# Changes to a nanobody against a Rha family transcriptional regulator

The target was a Rha family transcriptional regulator from Pseudomonadota.

Target sequence: MTPLKKAIFVFGREHIAQAAGVSSPSLVSHWVRRGVPPKHCKAIEKATDGLVTAHDLRPDIFPTPDNLPTEVNQ

Starting nanobody, numbered sequentially rather than by an antibody scheme: QVQLVESGGGLVQAGGSLRLSCAASGRISSDNEMGWFRQAPGKEREFVAVVNWDGSFIDYAHSVKGRFTISRDNAKNTVYLQMNSLKPEDTAVYYCAVYDFDLDTGDSRYWGQGTQVTVSS

Predicted structure:
Amino acid sequence: MTPLKKAIFVFGREHIAQAAGVSSPSLVSHWVRRGVPPKHCKAIEKATDGLVTAHDLRPDIFPTPDNLPTEVNQ
Amino acid sequence: QVQLVESGGGLVQAGGSLRLSCAASGRISSDNEMGWFRQAPGKEREFVAVVNWDGSFIDYAHSVKGRFTISRDNAKNTVYLQMNSLKPEDTAVYYCAVYDFDLDTGDSRYWGQGTQVTVSS
Repeated sequence: MTPLKKAIFVFGREHIAQAAGVSSPSLVSHWVRRGVPPKHCKAIEKATDGLVTAHDLRPDIFPTPDNLPTEVNQ
Repeated sequence: QVQLVESGGGLVQAGGSLRLSCAASGRISSDNEMGWFRQAPGKEREFVAVVNWDGSFIDYAHSVKGRFTISRDNAKNTVYLQMNSLKPEDTAVYYCAVYDFDLDTGDSRYWGQGTQVTVSS
């Protein structure tokens, strides 16, 4: 999960957990192995000031920003 | 458990080049990232560059992309930052960092002491 590892490297696990609204930084480490839940991707993008985008975290859920809006509610 | 020692900083004229080195000692798991941050006086520390353990992932801050190159030599446990086309705004203390992703809990980020880079106009 290379984009999440970059976010953790830059901001720390605790910062990412706070942005996602989860109580435990260990959940963020779990996401490194299993992927970021789609519902947290936009919050992480915002907290990293766009260093990692929701598309970077879950390209299967969030399309690239070309002519399509980001699909976050599914 | 990990000690990081930076070297290669100094004074250089704008347009010049420097190569920073950071040697890691101690035990680091195979699932790690190494990289560089910098901090100018009165500013927050900012990300510069990162490389993962096998070199398959490299990324840069937008402000240095195209001018700086990160690399690592795992035989020497050393990460490098080649800085070309230096500008006065690159003046900062440069910090080496390592993040060890080995555990489900207890991930660690280690910092070096920093090396000063000064770019004169």

All structures and binding outcomes here were predictions, with no laboratory measurement behind them.

## Mutant 1: D31->S/G35->F

In the binder's CDR1, D31 formed a salt bridge with target K5, and G35 grazed target F9. With serine and phenylalanine in their places, the mutant was far less likely to bind, by the model, and the starting design was kept.

No reliable pose emerged. A lost charge pair or crowding by the new ring could have been responsible.

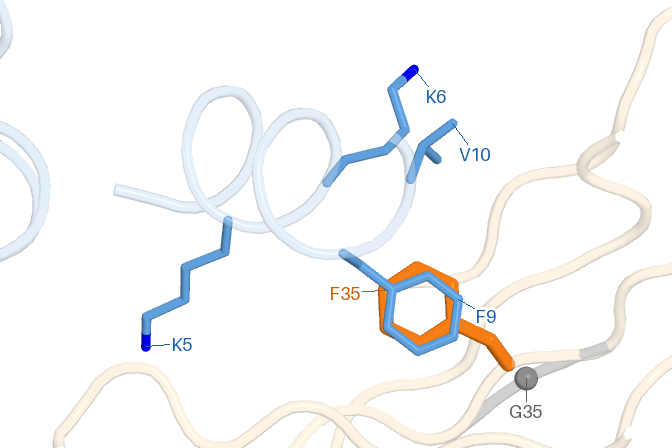
G35->F, with the mutant laid onto the earlier pose, showing the old side chain in gray, the new in orange, and target K5, K6, F9 and V10 in blue. These views use one predicted model apiece and draw its polar contacts as dashes; some don't hold up in repeat predictions, and the text doesn't count them.

## Mutant 2: F57->Y/A97->R/F101->L

Binder F57 in CDR2 rested on target T2 and K6. In CDR3, A97 lay against target F9, and F101 against K5 and I8. Changing all three gave a mutant that underperformed the start in silico and was dropped.

Its placement on the target was uncertain. A long, charged arginine seemed a poor match for the space beside target F9, although that change was never tested alone.

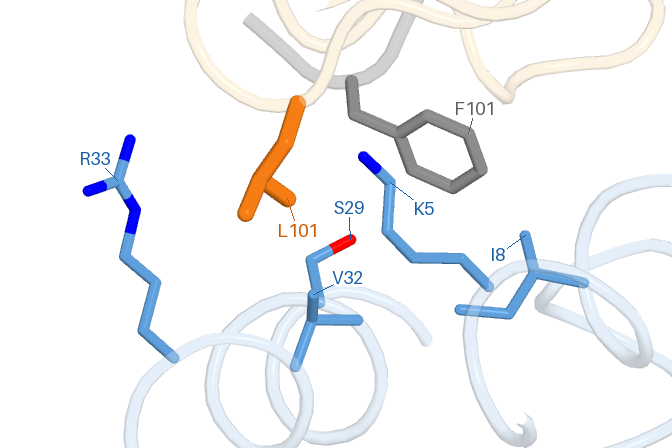
F101->L with target K5, I8, S29, V32 and R33.

## Mutant 3: E33->L/D107->N

Binder E33 in CDR1 sat against target K5 and F9, while D107 in CDR3 made a salt bridge to target R13. The mutant was predicted to bind more tightly and became the best design so far.

L33 kept the same neighbors, and N107 leaned on target R13 while hydrogen bonding to target S29. Leucine plausibly suited the F9 ring better than a carboxylate did, but either change could have supplied the gain.

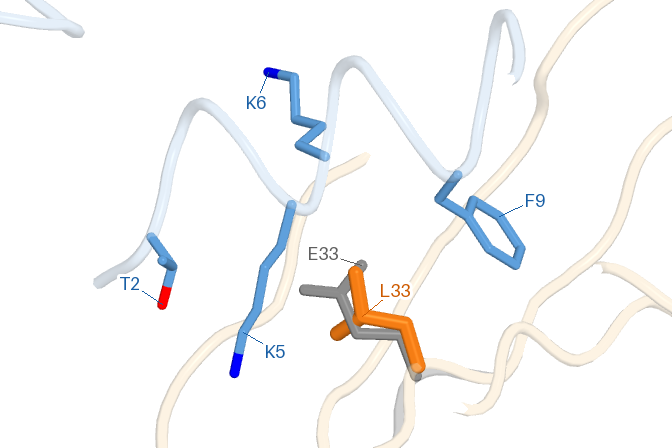
E33->L with target T2, K5, K6 and F9.

## Mutant 4: L33->W/L103->D

Binder L33 touched target K5 and F9, whereas L103 in CDR3 had no lasting contact. This pair of changes outperformed mutant 3 in silico and was carried forward.

W33 reached target T2 and K6 as well as K5 and F9, while D103 found no steady partner. The broad indole probably helped by covering successive turns of the target helix, including the hydrocarbon stems of its lysines. An indirect contribution from D103 could not be excluded.

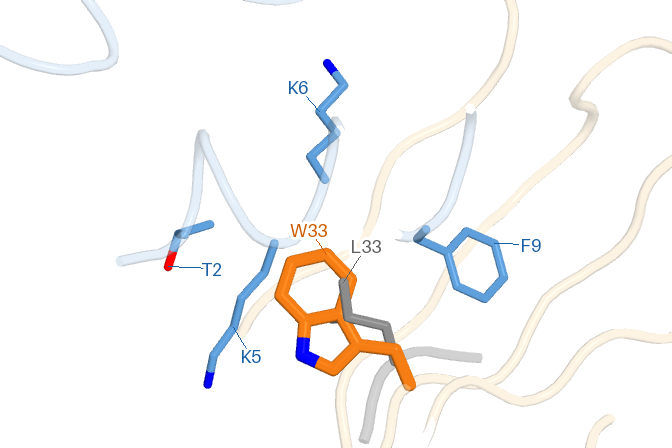
L33->W with target T2, K5, K6 and F9.

## Mutant 5: D31->G/D103->E/N107->Y

In the best design so far, D31 paired with target K5, and neither D103 nor N107 held a steady contact. The three changes were predicted to be damaging, so mutant 4 stayed.

E103 gained a salt bridge to target R33 and Y107 settled against target R13 and S29, but G31 lost hold of K5. The new contacts may not have repaid the loss of that charge pair, or glycine may have loosened CDR1.

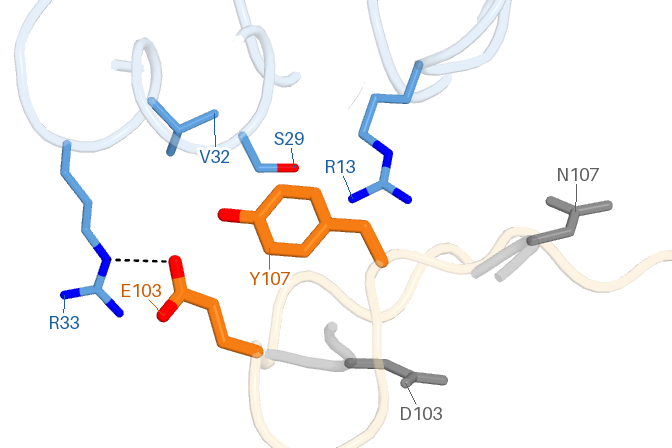
N107->Y/D103->E, with the old binder laid onto the new pose, near target R13, S29, V32 and R33.

## Mutant 6: D102->S/T105->S

Within the binder's CDR3, D102 had no steady partner, and T105 shared a backbone hydrogen bond with target R13. Serine at both positions was predicted to be tolerated, without a gain, and was not adopted.

S105 preserved the bond, binder D104 added a backbone hydrogen bond to R13, and S102 stayed free. Neither original side chain appeared essential.

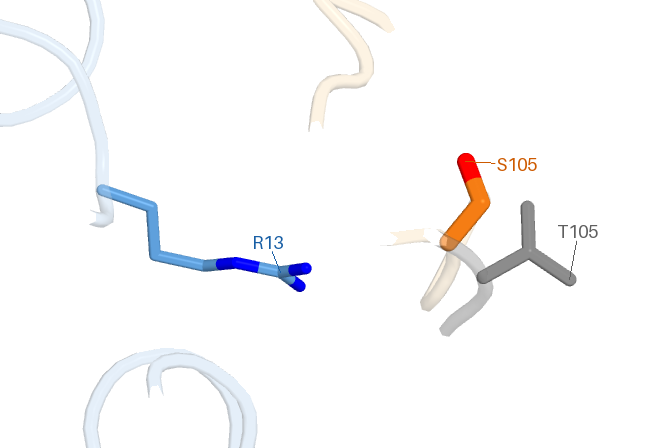
T105->S beside target R13.

## Mutant 7: D102->S/S108->N

The change at the unengaged binder D102 was repeated alongside one at S108, a CDR3 residue that brushed target R13. In silico, this mutant performed about as well as mutant 4, which remained the best design so far.

N108 likewise only skimmed R13, and S102 made no lasting contact. The backbone hydrogen bond between binder D104 and target R13 appeared again, apparently adding little.

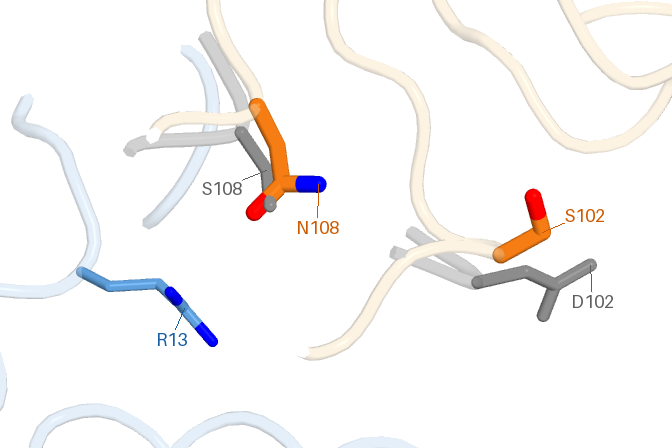
S108->N/D102->S with target R13.

## Mutant 8: V50->W/F57->Y

In the binder's CDR2, V50 lay against target F9 and F57 against target T2. With both enlarged, the mutant was predicted to bind far more weakly and was discarded.

W50 touched target K6 and F9, but binder framework residue F47 lost its contact with F9, and Y57 hardly reached T2. Tryptophan probably took up too much room in an already fitted pocket, though the tyrosine may have shared the blame.

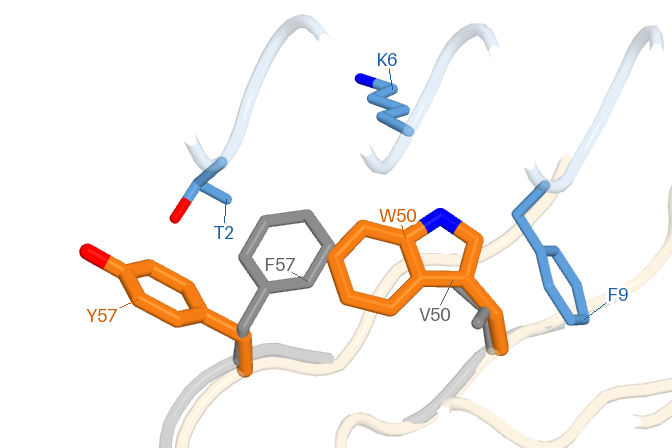
V50->W/F57->Y with target T2, K6 and F9.

## Mutant 9: W33->L/Y99->L/R109->Y

Binder W33 covered target T2, K5, K6 and F9. In CDR3, Y99 rested on target I8, F9 and R13 and hydrogen bonded to R13, while R109 bonded to the backbone of target F9 and V10. The mutant underperformed mutant 4 by a wide margin in silico and was set aside.

L33 retained only K5 and F9, and L99 only I8 and F9. Y109 lay on F9 and bonded to its backbone but missed V10. Binder F101 also lost target I8, although N107 gained a hydrogen bond to target S29. Thinner coverage of the helix was the likely cost.

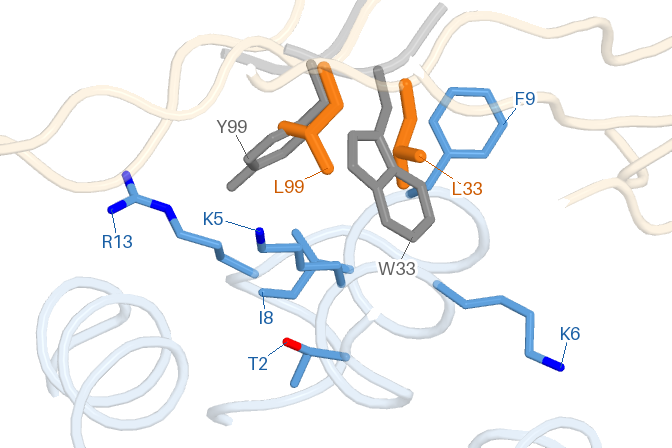
W33->L/Y99->L with target T2, K5, K6, I8, F9 and R13.

## Mutant 10: F101->I/R109->K

Binder F101 pressed against target K5 and I8, and R109 hydrogen bonded to the backbone of target F9 and V10. By the model, these chemically conservative changes made binding far less likely, and mutant 4 stood.

I101 touched target K5 and V32 but left I8, and K109 bonded only to F9. Isoleucine lacks a flat ring, and lysine cannot spread hydrogen bond donors as widely as arginine. Either difference could have mattered.

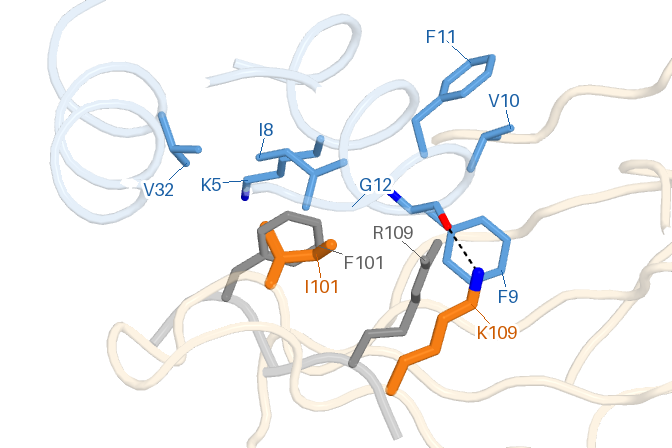
F101->I/R109->K with target K5, I8, F9, V10 and V32.

## Mutant 11: D59->Y/D102->S/S108->N

Binder D59 in CDR2 formed a salt bridge with target K6, D102 was unengaged, and S108 lightly touched target R13. Together the changes were predicted to be advantageous, making this the best design so far.

Y59 lay against target K6 and L51. Binder S102 made a backbone hydrogen bond with target R33, N108 hydrogen bonded to target R13, and D104 gained a backbone bond with R13. Because the other two changes had been neutral in mutant 7, D59->Y made the difference in this setting. Covering the lysine stem and nearby leucine was probably worth more than the salt bridge.

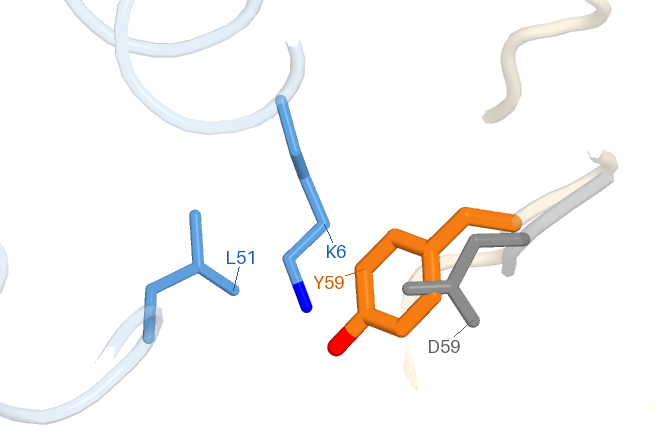
D59->Y with target K6 and L51.

## Mutant 12: V50->L/F57->Y/N108->H

Binder V50 contacted target F9, F57 rested on target T2 and K6, and N108 hydrogen bonded to target R13. Predicted binding was essentially unchanged, and mutant 11 was retained.

L50 and Y57 kept their predecessors' contacts. H108 let go of R13, while binder R109 regained a bond to the target V10 backbone that mutant 11 lacked. With tyrosine tolerated at 57, the bulk of W50 looked the likelier problem in mutant 8.

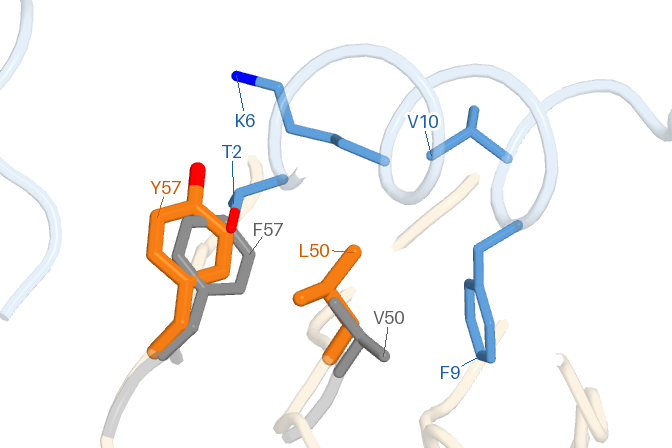
F57->Y/V50->L with target T2, K6, F9 and V10.

## Mutant 13: W33->A/S102->V

Binder W33 spanned target T2, K5, K6 and F9, and S102 had a backbone hydrogen bond with target R33. The changes were predicted to be severely damaging and were not kept.

A33 touched only target M1 and F9, V102 had no steady contact, and binder F57 slid from target T2 to M1. Removing the indole probably left a gap over the helix, though the lost bond at 102 may also have counted.

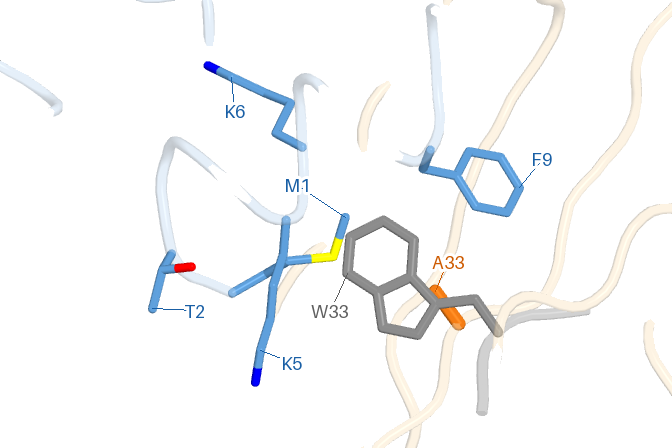
W33->A with target M1, T2, K5, K6 and F9.

## Mutant 14: W33->E/T105->Y/R109->N

Binder W33 lay across the target helix from T2 to F9, T105 grazed target R13, and R109 bonded to the F9 backbone. This mutant was far less likely to bind than mutant 11, by the model, and was rejected.

There was no dependable pose to inspect. Losing both the indole surface and the reach of arginine was a plausible cause.

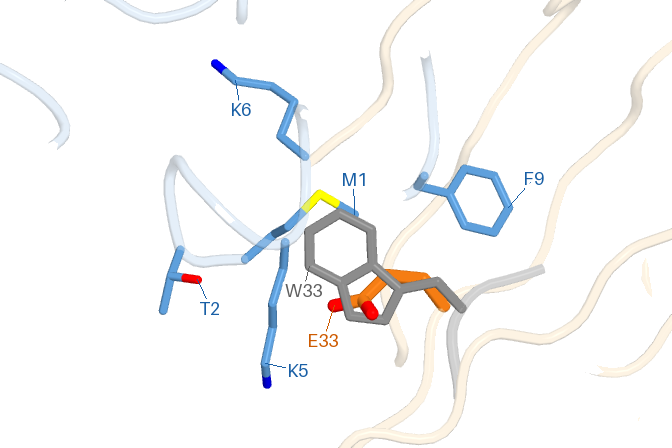
W33->E with target M1, T2, K5, K6 and F9.

## Mutant 15: F101->N/N108->Y

Binder F101 sat on target K5 and I8 and had a backbone hydrogen bond with target R33, while N108 bonded to target R13. Weaker binding was predicted for the mutant, leaving mutant 11 in place.

The pose shifted, with N101 hydrogen bonding to K5 and Y108 lying on K5 and I8. Binder W33 traded target T2 and K5 for M1, and D31 lost its salt bridge to K5. Binder F57 reached target L51, and H62 hydrogen bonded to target D49. Y108 seemed to take over the site of the old ring at the expense of CDR1 contacts.

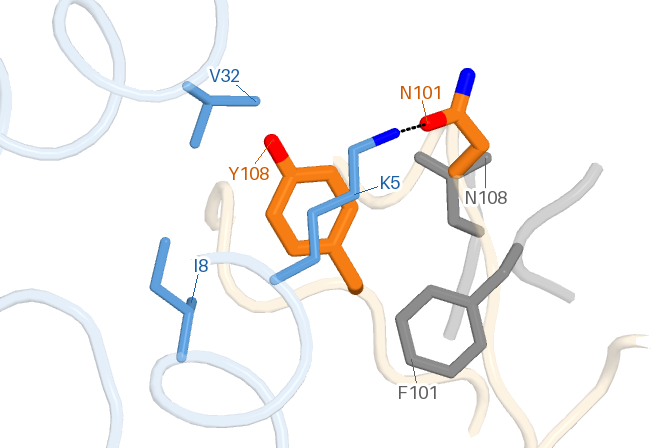
N108->Y/F101->N, with the old binder laid onto the new pose, near target K5, I8 and V32.

## Mutant 16: W33->I/G106->Q

Binder W33 contacted target T2, K5, K6 and F9, and G106 in CDR3 just reached target R13. The mutant greatly underperformed mutant 11 in silico and was dropped.

It could not be placed reliably, so contacts offered no explanation. Isoleucine may have covered too little of the helix, or the loop may have needed the flexibility of glycine.

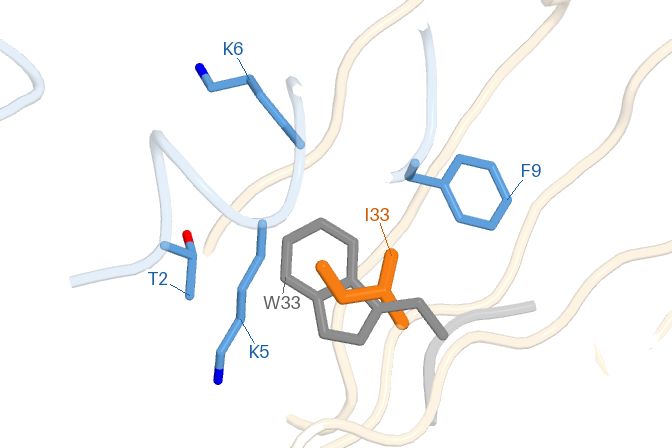
W33->I with target T2, K5, K6 and F9.

## Final design: E33->W/D59->Y/D102->S/L103->D/D107->N/S108->N

Mutant 11 was the best overall. It was predicted to bind far more tightly than the start, with moderate confidence in its modelled interface.

Final sequence: QVQLVESGGGLVQAGGSLRLSCAASGRISSDNWMGWFRQAPGKEREFVAVVNWDGSFIYYAHSVKGRFTISRDNAKNTVYLQMNSLKPEDTAVYYCAVYDFSDDTGNNRYWGQGTQVTVSS

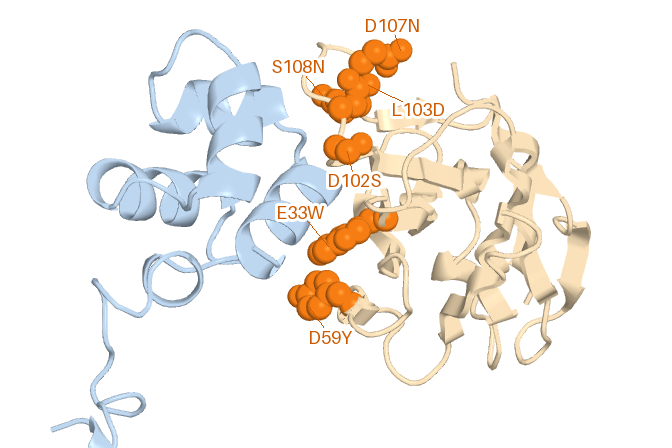
The final complex, with the target in pale blue, the binder in pale orange, and side chains differing from the start as orange spheres.

The predictions favored a largely aromatic surface around target F9 and its helix neighbors T2, K5, K6, I8 and V10. On the binder, this meant tryptophan at 33, tyrosine at 59 toward target K6 and L51, and retention of Y99 and F101. Framework F37 and F47 also met F9 and V10 but were never varied. Valine or leucine fitted at 50, and phenylalanine or tyrosine at 57.

The favored designs also kept binder D31 opposite target K5 and R109 on the target backbone at F9. Extra polar contacts from CDR3 to target R13 and R33 did not reliably improve predicted binding. Although the evidence came from combined changes, the predictions argued against shrinking the rings at binder 33, 99 and 101, replacing D31 or R109, and crowding target F9 with bulky side chains at 35, 50 or 97.